# Editing a nanobody against an IPExxxVDY family protein

Let's begin with the surface our nanobody covers: a helix near the target's C-terminus, the strand beside it, and the adjoining loops. The target is an IPExxxVDY family protein from Cytophagales, possibly just one domain of it.

Target sequence: MIGIDIGRVIISGDTDIPNQFFSEDYLSVLPVNQAFDAIRQIVEKYGSTKVHLVSKCGELTQQRTLHWLDHHQFFETTGVFRSQVWFCRERHEKQGICEAQGIRTFIDDRFTVLQHLLELDRLLLFCPSEKELEAFEAAQKPEKIQIVDGWETALKVLIK

Starting nanobody: QVKLQESGGGLVQPGGSLRLSCASSVPFSKLQFMGWYRQAPGKQRELVAGIFDDGNTEYADSVKGRFTISRDDAKNTVFLQMNSLTTEDTAVYYCNAVTERGRRFKDYWGQGTQVTVSS

Every structure here is a model, so every effect on binding is a prediction rather than a measurement. Numbering runs sequentially along each chain, without an antibody scheme. Edits always belong to the binder, and each design builds on the current lead, initially the starting nanobody.

## F52Y/F105M

F52Y/F105M scores below the starting nanobody. In CDR2, Y52 keeps the target's K156 and K160 but loses I159. In CDR3, M105 retains the backbone hydrogen bond to target I147 and trades packing against Q146 for T153. The binder's E58 also loses its salt bridge to target K45, so the cost could have several sources.

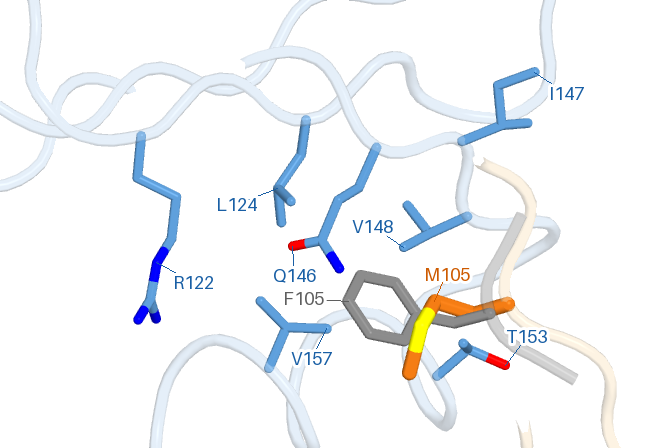
F105M near target Q146, V148, T153 and V157, with the old side chain gray, the new one orange and target residues blue. Each close-up shows one of several predicted models, with close polar atoms joined by dashes; only those that persist from model to model count as bonds in the text.

## F28I/K106T

With F28I/K106T, the design ranks higher and becomes the current lead. Neither position, in CDR1 and CDR3 respectively, holds a steady target contact before or after, so the contacts leave this gain unexplained.

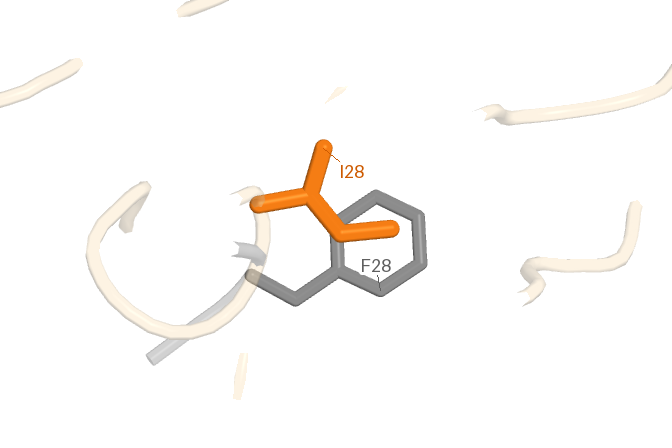
F28I, with no target residue close enough to draw.

## Q32F/E58D

Q32F/E58D is expected to help, and we carry both edits forward. In CDR1, Q32 makes no lasting contact, whereas F32 lies against target K156, V157 and K160. Lysine has a long hydrocarbon stem, which, together with valine, makes a good surface for an aromatic ring. CDR2 position 58 only grazes target I159 either way. The ring is the likelier contributor, though we cannot separate the edits.

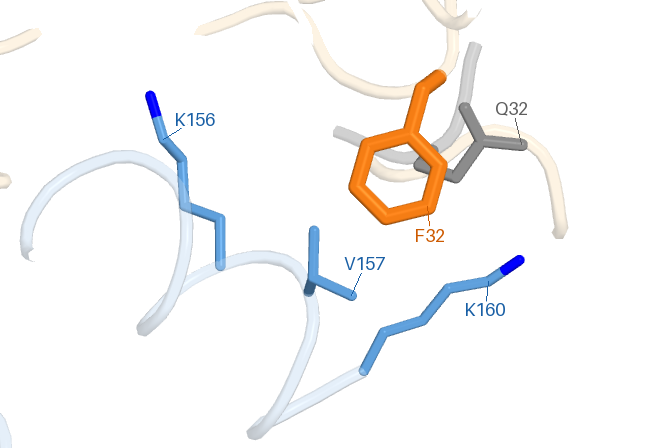
Q32F beside target K156, V157 and K160.

## R103H/F105I

This CDR3 pair, R103H/F105I, is inferior by the score. H103 keeps arginine's hydrogen bonds to the target backbone, while its packing moves from Q146 to F136 and E143. I105 touches the same residues as phenylalanine. Perhaps the smaller side chains fit less snugly, but the contacts offer no clear explanation.

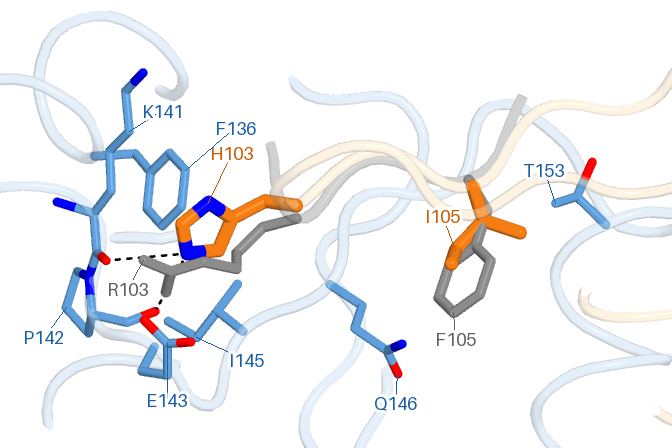
R103H/F105I with target F136, K141, E143, Q146 and T153.

## F52L/R104K

F52L/R104K ranks much lower than the current lead. F52 rests on target K156, I159 and K160, while leucine merely brushes K160. In CDR3, K104 stays against target I147 but loses arginine's salt bridge to D149, despite keeping the positive charge. Either loss could contribute.

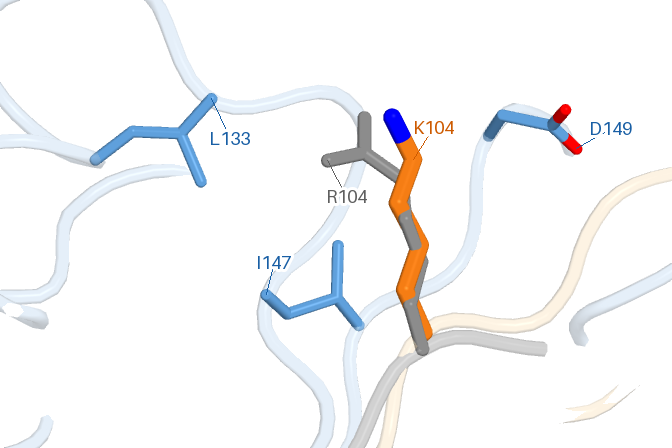
R104K near target L133, I147 and D149.

## N96D/D107Q

N96D/D107Q scores above the current lead and replaces it. Both edits lie in CDR3. At 96, a hydrogen bond to target K156 becomes a salt bridge. Position 107 gives up its own bridge to K156 and its hydrogen bond to T153, and now makes a backbone hydrogen bond with D149 and a hydrogen bond with E152.

The negative charge has effectively moved, plausibly keeping the lysine paired while putting a neutral amide beside the target's acids. The gain comes even though binder R104 loses its bridge to D149.

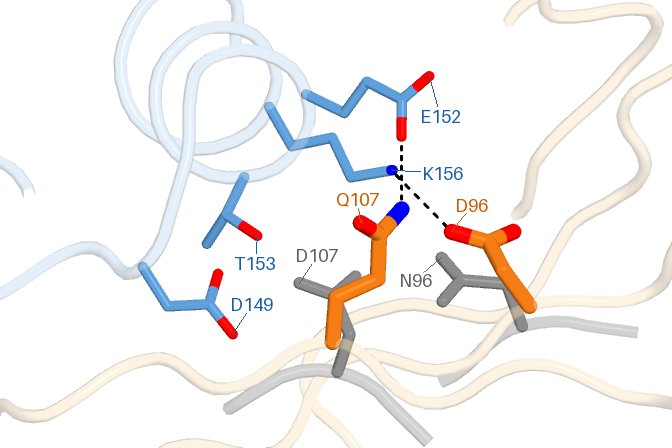
N96D/D107Q among target D149, E152, T153 and K156.

## F32Y/D96N

We expect F32Y/D96N to hurt considerably. Y32 keeps target K160 but leaves K156 and V157, and N96 offers K156 only a hydrogen bond. The binder's framework R45 also loses its salt bridge to target E152. With 107 now neutral, K156 has no acidic partner, which may account for much of the drop.

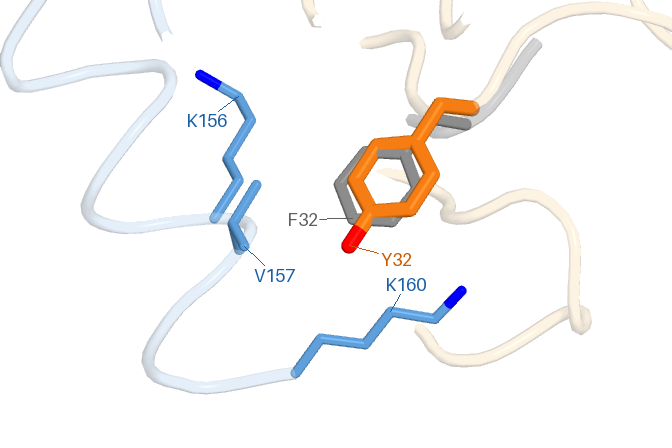
F32Y alongside target K156, V157 and K160.

## F32I/F105D

F32I/F105D scores far below the current lead. The modeled pose is unreliable, so we can only discuss what is removed: the ring on target K156, V157 and K160, and the ring on Q146, V148, T153 and V157. Burying aspartate against those valines would probably be costly.

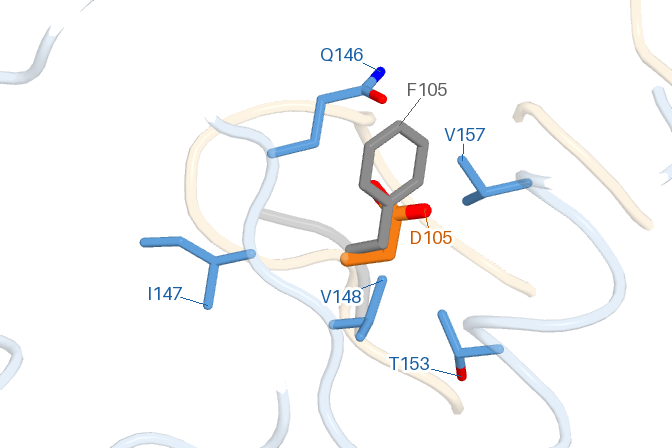
F105D laid onto the earlier design's pose, near target V148, T153 and V157.

## R103L/F105M

For R103L/F105M, the design ranks lower. R103 hydrogen-bonds to the backbone of target K141, E143 and I145. Leucine packs against F136, K141 and E143, but its side chain cannot donate such bonds. M105 again lacks the Q146 contact. Both positions keep their main-chain pairing with target I147, suggesting that the side chains add something beyond it.

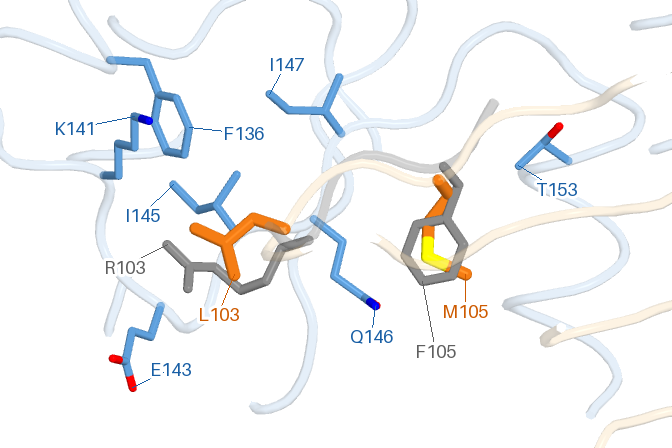
R103L/F105M near target F136, K141, E143, I145 and Q146.

## F52V/F105A

By the score, F52V/F105A is greatly inferior, and no dependable pose emerges. In the current lead, F52 covers target K156 and K160, and F105 spans strand and helix. Much smaller side chains would presumably leave both surfaces poorly covered.

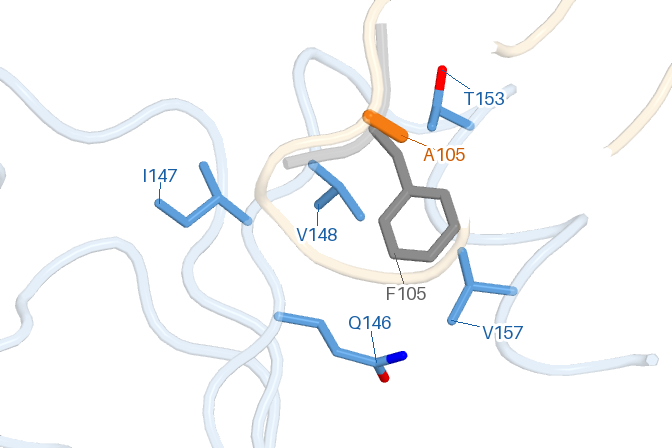
F105A laid onto the earlier design's pose, beside target Q146, V148, T153 and V157.

## F32Y/Q107D

F32Y/Q107D is expected to hurt. Y32 holds target V157 and K160 but again misses K156. D107 exchanges the hydrogen bonds to D149 and E152 for one to T153 and a salt bridge to K156. Binder D58 and R104 gain salt bridges too, so adding charge pairs is no guarantee of improvement. The drop is milder than with F32Y/D96N, hinting that aspartate at 96 matters more than glutamine at 107.

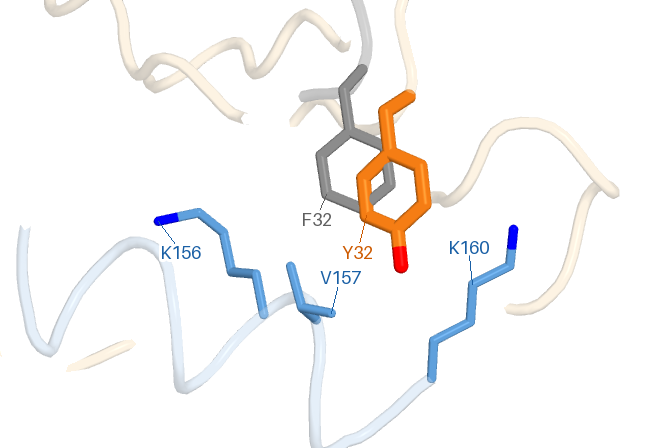
F32Y next to target K156, V157 and K160.

## R104T/F105S

R104T/F105S ranks far lower, with a pose too uncertain to interpret. It replaces the arginine lying on target I147 and the neighboring ring with short, polar side chains. These probably cannot cover the same nonpolar surface.

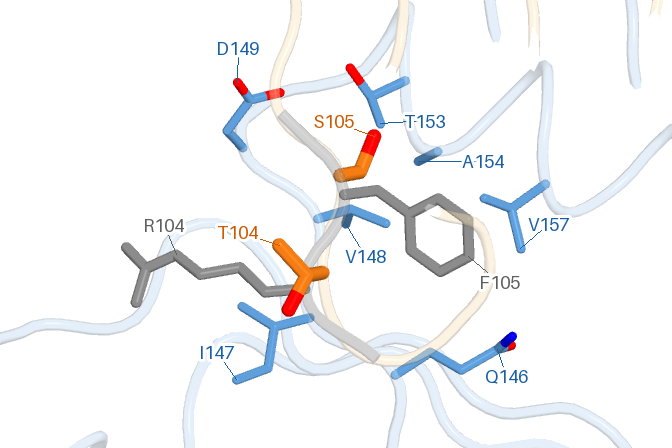
R104T/F105S laid onto the earlier design's pose, near target I147, V148, D149 and V157.

## D58N/F105R

The D58N/F105R design scores far below the current lead, and the nanobody shifts on the target. N58 loses a marginal touch on target I159, while R105 has no stable contact in place of phenylalanine's packing and backbone bond. A charged group seems ill suited to that valine-lined site.

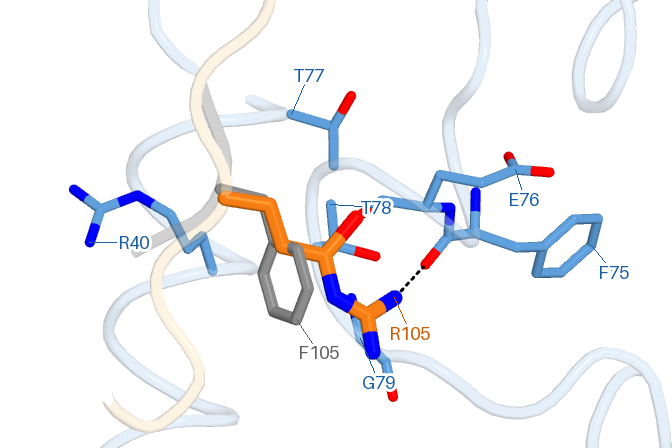
F105R, with the old binder laid onto the new pose, near target R40, F75, E76 and T77.

## F33W/D54W

F33W/D54W is inferior by the score. In CDR1, W33 sits on target K156 just as phenylalanine does. In CDR2, W54 packs against K160, which aspartate only skims. But binder D53 loses its salt bridge to K160, and F52 trades that lysine for I159. The added bulk may be displacing useful neighbors.

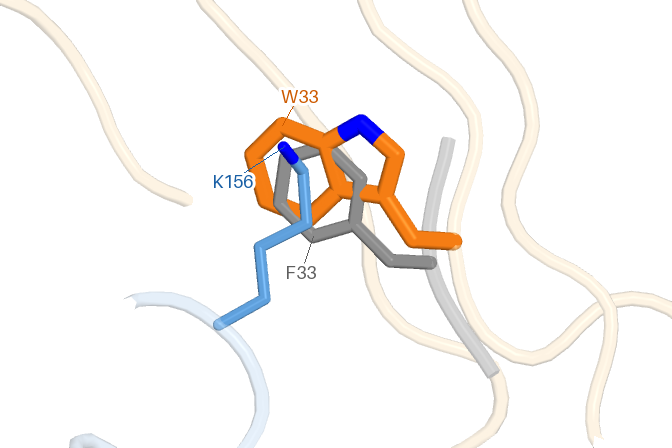
F33W against target K156.

## D54T/D58G

D54T/D58G ranks about level with the current lead, which we keep. T54, like aspartate, scarcely reaches target K160, and G58 drops the faint contact with I159. These CDR2 side chains appear to contribute little.

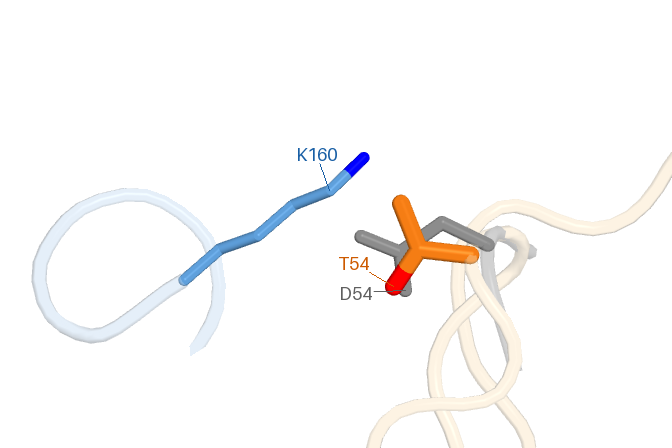
D54T near target K160.

## The resulting complex

Our best design carries F28I/Q32F/E58D/N96D/K106T/D107Q. It scores far above the starting nanobody, and its interface is predicted with confidence.

Final sequence: QVKLQESGGGLVQPGGSLRLSCASSVPISKLFFMGWYRQAPGKQRELVAGIFDDGNTDYADSVKGRFTISRDDAKNTVFLQMNSLTTEDTAVYYCDAVTERGRRFTQYWGQGTQVTVSS

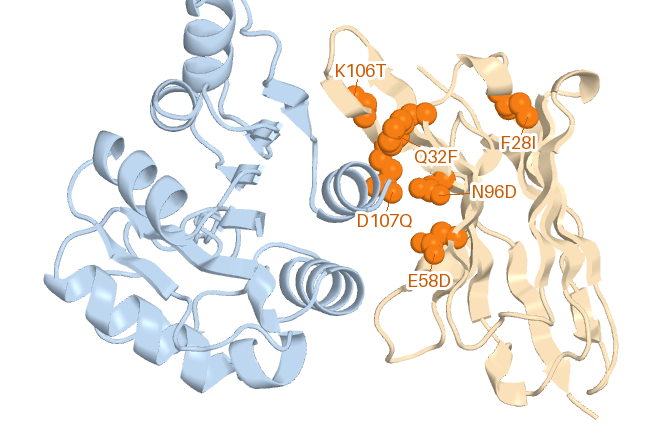
The whole final complex, with the target pale blue, the binder pale orange and side chains that differ from the start as orange spheres.

## What this target wants

Because edits come in pairs, preferences at single positions remain inferences. On the helix, the predictions favor surrounding target K156 with binder rings F32, F33 and F52, and pairing its charge with D96. F32 and F52 also cover target K160, whose charge meets D53. Target E152 pairs with framework R45 and hydrogen-bonds to the neutral Q107.

Along the strand, they favor CDR3 backbone pairing with target I147, R103 donating hydrogen bonds to the nearby backbone, and the long R104 resting on I147. Binder F105 supplies a large hydrophobic ring across target Q146, V148, T153 and V157. Every design replacing it ranks lower, most sharply those with small, polar or charged substitutes.

The predictions also argue against tyrosine at binder 32 or 52, smaller side chains there, removing the charge at 96, and tryptophans together at 33 and 54. Positions 54 and 58 appear to tolerate small substitutions.